Side-chain substitutions in a helical minibinder against YabP

The starting design was a 63-residue minibinder whose two helices lay against β-strands and adjoining loops of the sporulation protein YabP from Clostridiaceae. All structures and outcomes described here were computed predictions, and binding was never measured.

Target sequence: MESKKEMNVEEKKSNLTLQNRKKLQVSGVQEVISFNEEEIILSTSLGGLNIKGQNLKMNKLDVNNGELNITGTINSCIYRSNKKPEKKDTILSRLFR

Starting binder sequence: SSRAYRFIKRLIEFIIENIKELRRIASSPEAGSEEARKEIKRLISEIQNAIEIIINILEQLNQ

This is the structural model for those sequences.
Amino acid sequence: MESKKEMNVEEKKSNLTLQNRKKLQVSGVQEVISFNEEEIILSTSLGGLNIKGQNLKMNKLDVNNGELNITGTINSCIYRSNKKPEKKDTILSRLFR
Amino acid sequence: SSRAYRFIKRLIEFIIENIKELRRIASSPEAGSEEARKEIKRLISEIQNAIEIIINILEQLNQ
């Protein structure tokens, strides 16, 4: 009988590291929901995260650790409730129905 | 990993959405305006960034 993995408390961890308002590292990223130069919306292990700014770019996405590096001018980082961001009806979603 | 493919799927959807917006701008009454040109450049830059991240993810899958 395998032990459950319930002792892994890191499943609920997501950190923000912001340097000089120009470099933002987000850990615990589960999905990139939306992205443009002014706003990035993420699903994280702690809930939805809305990042607003100017000239936003994603520089690196470490898929093994769920770490996303963002550059640009950061204006705000706002967590939504622990509810997941709503899915949008996308072209790919319609194609797979 | 399934996380990697979820990221790639979202980035592809994002690219498609940006292409749709480019077509919308090209069809608008203000298609030749300075504002339209700036928006087109911004959308293209965002597409390029999404492609760069997709390539980065694919490189991680080949390790």

On the binder's first helix, Phe7 sat among target residues 29–32, Leu61 and Val63, while Arg10 formed a salt bridge with target Glu31. The second helix ran from target Glu37 along target residues 57–63, whose backbone made hydrogen bonds with binder Asn49, Asn56 and Gln60. Each variant was compared with the parent sequence, meaning the best design at that point. Below, residues belong to the binder unless marked as the target's.

The first variant, p.Phe7Leu + p.Lys9Tyr + p.Arg10Tyr, replaced the Phe7 ring, a lysine with no stable contact and the partner of target Glu31. It ranked far worse. The binder could not be placed reliably, so the loss of aromatic packing and charge pairing is only a plausible cause.

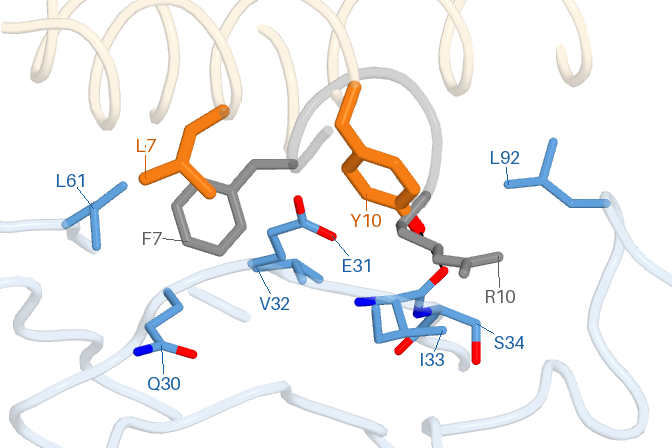
Positions of p.Phe7Leu + p.Arg10Tyr near target Glu31, Val32 and Leu61, with old side chains gray, new ones orange and target residues blue. In every panel, a dashed line is a polar contact in that particular model; the text follows the consensus of the predictions, so the two can differ.

In p.Glu17Gln + p.Gln60Glu, only Gln60 had engaged the target, hydrogen bonding to the backbone of its Leu61 and Val63. Computed binding was essentially unchanged. Glu60 lost those bonds and sat near the like charge of target Asp62, and the contacts do not explain why this was tolerated.

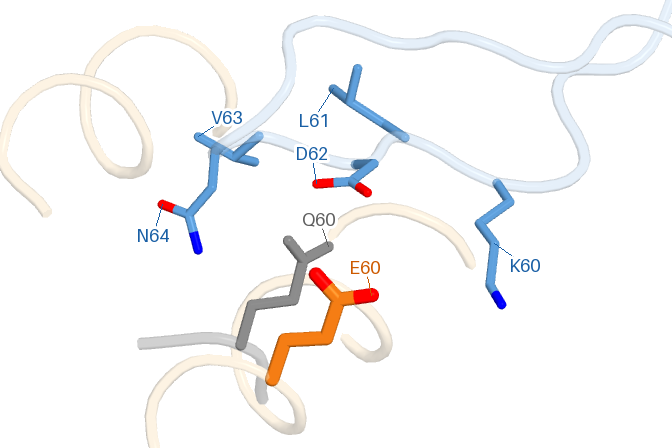
The p.Gln60Glu substitution beside target Leu61, Asp62 and Val63.

The variant p.Leu11Met + p.Ile12Val + p.Phe14Tyr altered a leucine that grazed target Met58, a noncontacting isoleucine and a ring resting on target Phe35. It ranked worse. Met11 reached target Phe35 and Met58, and Tyr14 kept the ring contact, but Glu46, Asn49 and Met11's fellow hydrophobic residue Ile53 each lost some packing. Gains on one helix may have cost the other its fit.

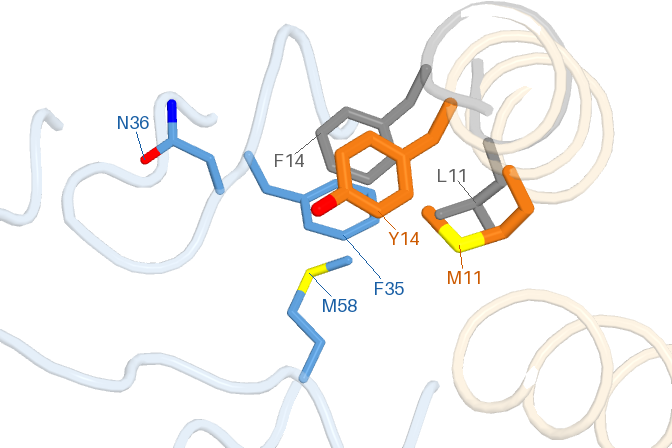
Sites of p.Leu11Met + p.Phe14Tyr with target Phe35, Asn36 and Met58.

With p.Phe7Trp + p.Lys9Leu, the ring between target Val29 and Leu61 was enlarged and the noncontacting lysine replaced. Computed binding fell sharply, and no dependable binding mode emerged. The indole may have been too bulky for this site.

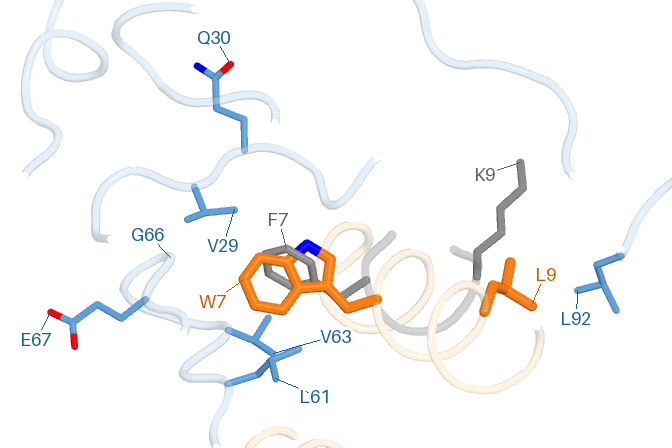
View of p.Phe7Trp + p.Lys9Leu with target Val29, Leu61 and Val63.

Both residues changed in p.Ala4Leu + p.Phe7Met had touched target Val63. The pair was predicted to destabilize the complex. Leu4 kept that contact, but Met7 reached only target Val29, Gln30 and Leu61, suggesting that a flexible chain covered the patch less well than a flat ring.

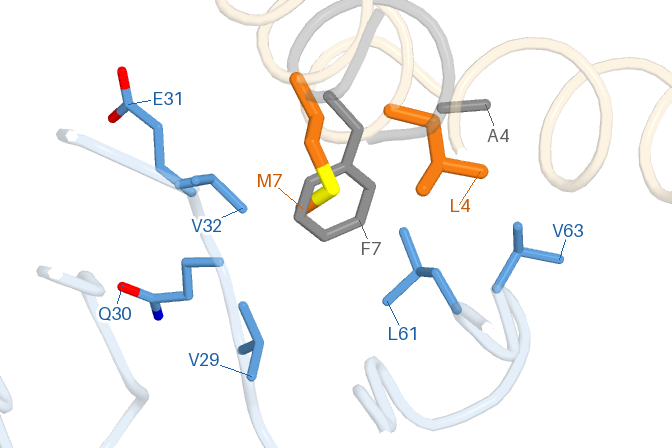
The substitutions p.Ala4Leu + p.Phe7Met near target Val29, Gln30, Leu61 and Val63.

Before p.Arg3Leu + p.Ser45Tyr, Arg3 had brushed target residues 29–30 and 63–66, and Ser45 had hydrogen bonded to target Lys57. Computed binding went down. Leu3 settled on target Gln30 and Leu61, and Tyr45 on target Lys57. The binder shifted and Asn56 lost its bond to the target Leu61 backbone, which may have outweighed the new packing.

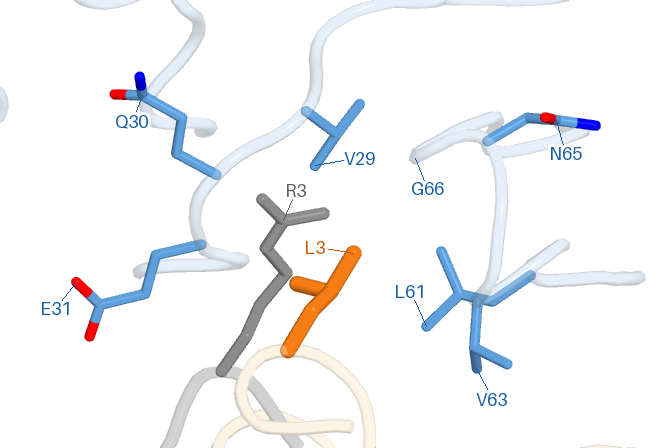
The p.Arg3Leu substitution with target Gln30, Leu61 and Val63.

The variant p.Lys20Arg + p.Ile53Met changed a lysine outside the interface and an isoleucine lying along target residues 58–61. It ranked better and became the parent sequence. Met53 touched the same residues, perhaps fitting the strand more easily without a β-branch. Elsewhere, Arg3 gained hydrogen bonds to the backbone of target Val29 and Asn64, while Phe7 lost contact with target Gln30 and Val63. Neither substitution was tested alone.

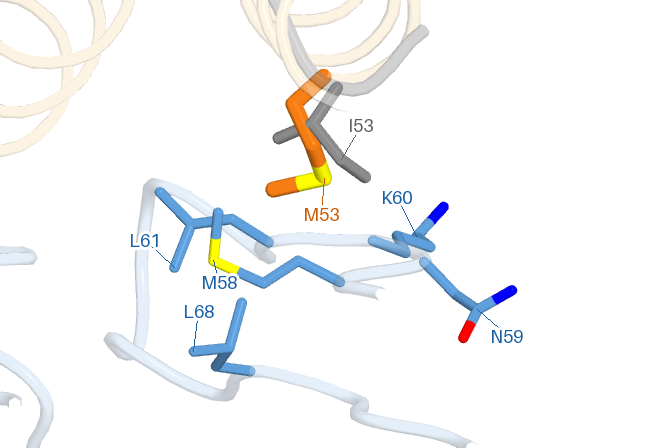
The p.Ile53Met substitution alongside target Met58, Asn59, Lys60 and Leu61.

In p.Phe7Tyr + p.Glu21Arg + p.Arg42Gln, the old ring had touched target Val29, Glu31, Val32 and Leu61, Glu21 had no stable partner, and Arg42 had leaned on target Glu37. The variant ranked worse. Gln42 kept its contact, and Tyr7 bonded to the target Val29 backbone, but Arg3 lost its bonds to target Val29, Val63 and Asn64. The added hydroxyl may have competed with the arginine.

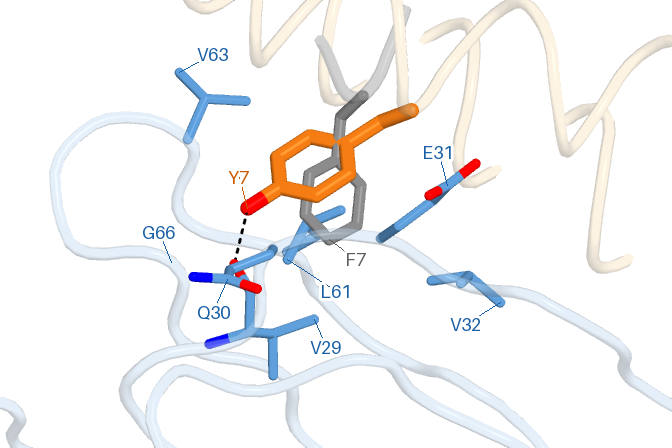
The p.Phe7Tyr substitution among target Val29, Glu31, Leu61 and Val63.

The pair p.Ser1Phe + p.Arg10Asp replaced a serine that skimmed target Val63 and an arginine that, in this parent, lay on target Val32 and bonded to the target Ile33 backbone. It was predicted to destabilize the complex strongly. Phe1 found no stable contact, and Asp10 lay against target Glu31, making charge repulsion a likely contributor.

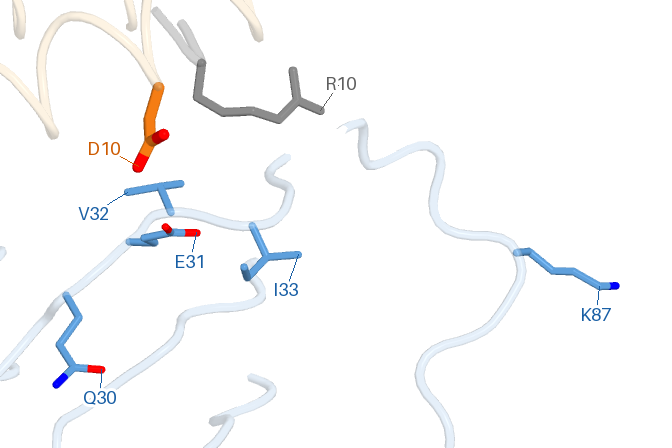
The p.Arg10Asp substitution near target Glu31, Val32 and Ile33.

The variant p.Arg3Ile + p.Glu13Val exchanged the arginine bonded to the backbone of target Val29, Val63 and Asn64, along with a noncontacting glutamate. It ranked far worse. Ile3 lay against target Val29, Gln30 and Leu61, and the binder shifted, as it had with Leu3. An aliphatic side chain cannot donate hydrogen bonds, which may have been needed to locate this end of the helix.

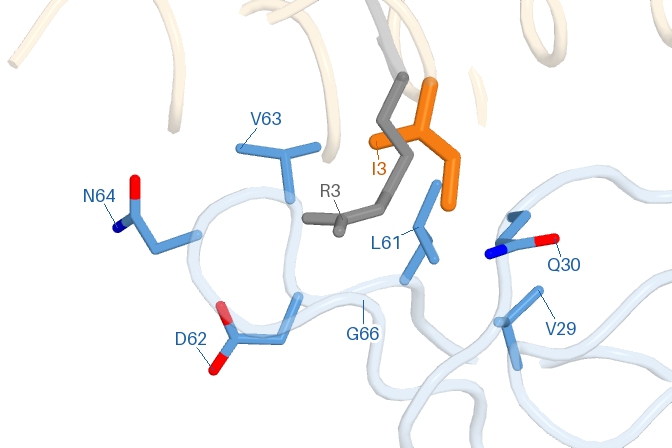
The p.Arg3Ile substitution with target Val29, Gln30, Val63 and Asn64.

Before p.Leu11Phe + p.Phe14Leu + p.Glu46Tyr, Leu11 had scarcely reached target Met58, Phe14 had rested on target Phe35, and Glu46 had contacted target Asn36 and Glu37. Computed binding went up, and all three substitutions were carried forward. Phe11 met target Val32, Met58 and Leu61, while Leu14 made only glancing contacts. Tyr46 kept a hydrogen bond to the target Glu37 backbone and added packing against target Phe35. Together, the repositioned rings probably covered the hydrophobic surface better.

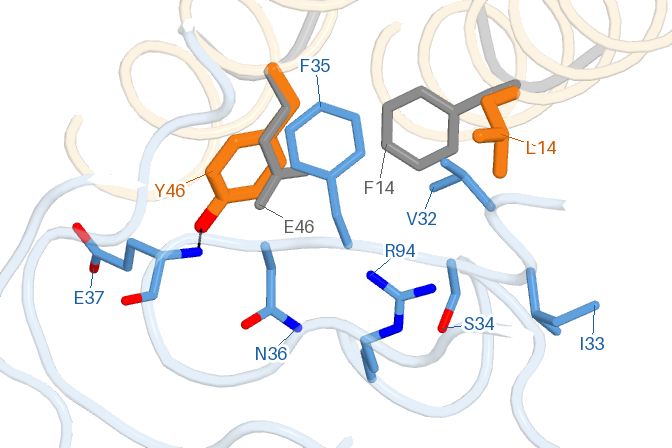
Sites of p.Phe14Leu + p.Glu46Tyr along target Ser34, Phe35, Asn36 and Glu37.

In p.Arg10Tyr + p.Phe11Tyr + p.Leu43Met, Arg10 had paired with target Glu31 and bonded to the adjoining backbone, Phe11 had made the hydrophobic contacts just described, and Leu43 had made none. The variant ranked worse. Tyr10 bonded to the target Phe35 backbone but offered no salt bridge, and Tyr11 retained only target Met58. A hydroxyl at position 11 may have suited its nonpolar surroundings poorly.

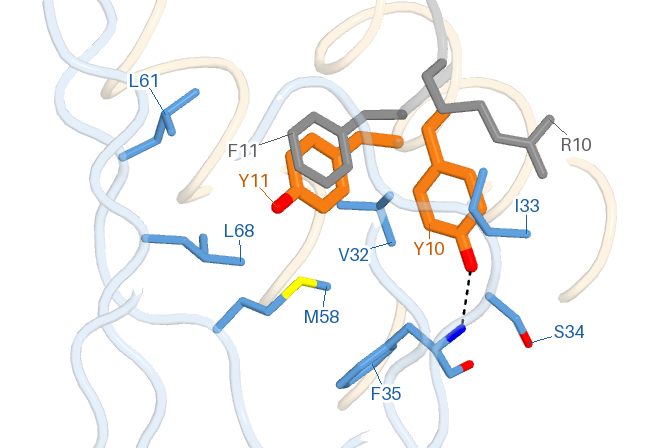
View of p.Arg10Tyr + p.Phe11Tyr with target Val32, Phe35, Met58 and Leu61.

The pair p.Asn56Gln + p.Asn62Leu lengthened an amide bonded to the target Leu61 backbone and replaced one outside the interface. The ranking hardly moved, and the parent sequence was retained. Gln56 kept the bond and added another to the target Asn59 backbone, a gain possibly offset by contacts lost at Arg3, Ala4 and Met53.

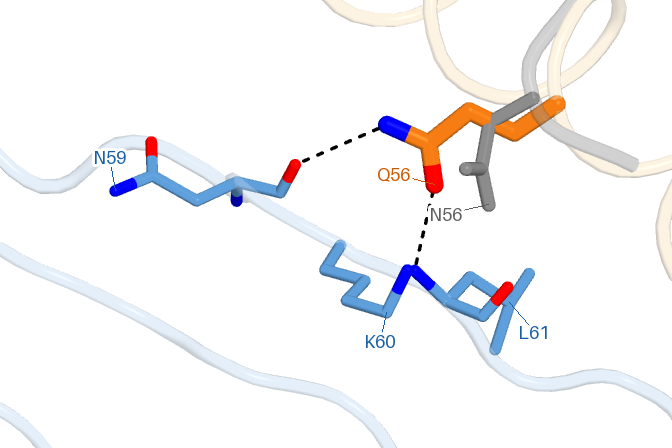
The p.Asn56Gln substitution beside target Asn59, Lys60 and Leu61.

The variant p.Arg6Glu + p.Glu52Lys + p.Asn56Trp changed an arginine then lacking stable contacts, a glutamate paired with target Lys57 and the amide bonded to target Leu61. Computed binding dropped steeply. Glu6 and Lys52 had no stable partners, and Trp56 lay on target Lys60 and Leu61 without the backbone bond. Gln60 also lost its backbone bonds, so the new packing apparently could not replace these polar links.

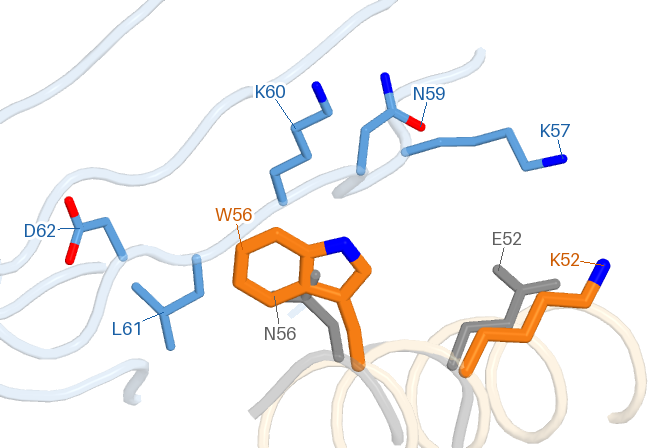
Sites of p.Glu52Lys + p.Asn56Trp near target Lys57, Lys60 and Leu61.

Both residues replaced in p.Tyr46Asn + p.Asn56Tyr had hydrogen bonded to the target backbone, at its Glu37 and Leu61 respectively. The combination was predicted to destabilize the complex. Asn46 still touched target Phe35 and Asn36, and Tyr56 lay on target Lys60 and Leu61, but both bonds were gone, which probably contributed.

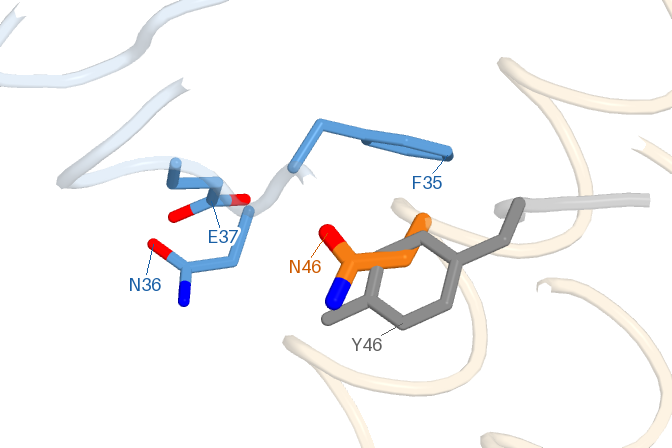
The p.Tyr46Asn substitution with target Phe35, Asn36 and Glu37.

With p.Ile25Gln + p.Tyr46Phe, a noncontacting isoleucine became polar and the tyrosine bonded to target Glu37 lost its hydroxyl. This variant ranked far worse. Phe46 kept target Phe35 and Asn36, but its link to target Glu37 disappeared, as did the Arg42 salt bridge to that residue. This suggests a role for the hydroxyl, although Gln25 may also have disturbed the binder's own fold.

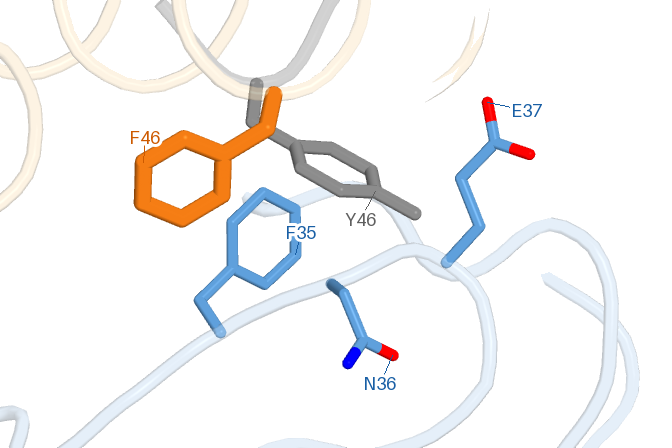
The p.Tyr46Phe substitution beside target Phe35, Asn36 and Glu37.

In p.Phe7Ala + p.Asn18Ser + p.Arg42Ile, Phe7 had covered target residues 29–31 and Leu61, Asn18 had no stable contact, and Arg42 had paired with target Glu37. Computed binding fell by a wide margin. Ala7 only grazed target Leu61, and Ile42 touched target Glu37 without a complementary charge. An emptied site and a lost salt bridge were both plausible causes.

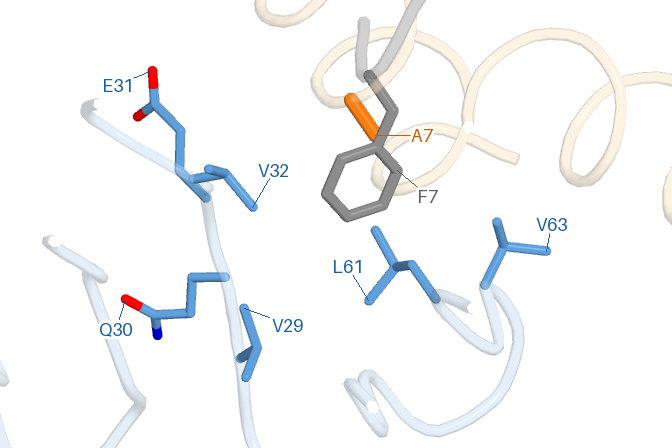
The p.Phe7Ala substitution among target Val29, Gln30, Glu31 and Leu61.

The variant p.Glu17Met + p.Ala50Leu replaced a glutamate that brushed target Ile91 and an alanine without a stable target contact. It was predicted to stabilize the complex, and both substitutions were kept. Met17 had no lasting partner, whereas Leu50 reached target Phe35. The added hydrophobic packing may have outweighed the loss of the salt bridge between Glu52 and target Lys57, although the substitutions were not separated.

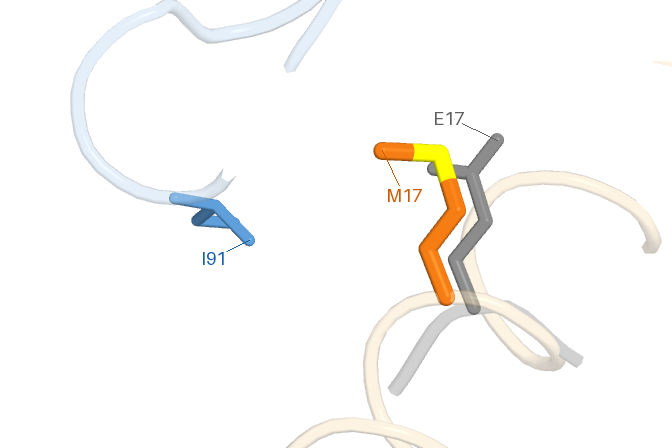
The p.Glu17Met substitution with target Ile91.

This variant was the best design overall and ranked far better than the start, with a confidently predicted interface. It carried p.Leu11Phe + p.Phe14Leu + p.Glu17Met + p.Lys20Arg + p.Glu46Tyr + p.Ala50Leu + p.Ile53Met.

Final binder sequence: SSRAYRFIKRFIELIIMNIRELRRIASSPEAGSEEARKEIKRLISYIQNLIEMIINILEQLNQ

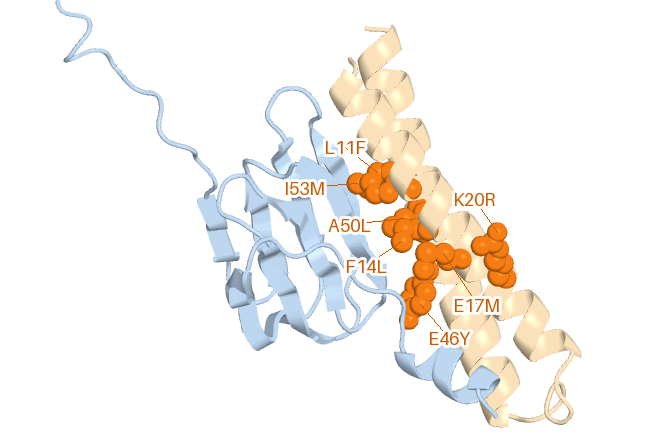
The whole final complex, with the target pale blue, the binder pale orange and side chains that differ from the start as orange spheres.

Because every variant combined substitutions, preferences at single positions remain inferences. The predictions favored a hydrophobic center, with Phe7 and Phe11 over target Val29, Val32, Met58 and Leu61, methionine at 53 along target residues 58–61, and leucine at 50 against target Phe35. Around this center they favored side chains able to hydrogen bond to the target backbone: arginine at 3 and 10, tyrosine at 46 and an amide at 56, alongside the unvaried Asn49. Positive charge at 10 and 42 suited target Glu31 and Glu37, while position 60 tolerated either glutamine or glutamate.

The predictions disfavored smaller, larger or hydroxylated replacements for Phe7, aliphatic residues at 3, an acid or tyrosine at 10, aromatic rings at 56, and asparagine or phenylalanine at 46. Overall, they favored adding hydrophobic contact with YabP where the binder kept its position and most of its hydrogen bonds to the target backbone.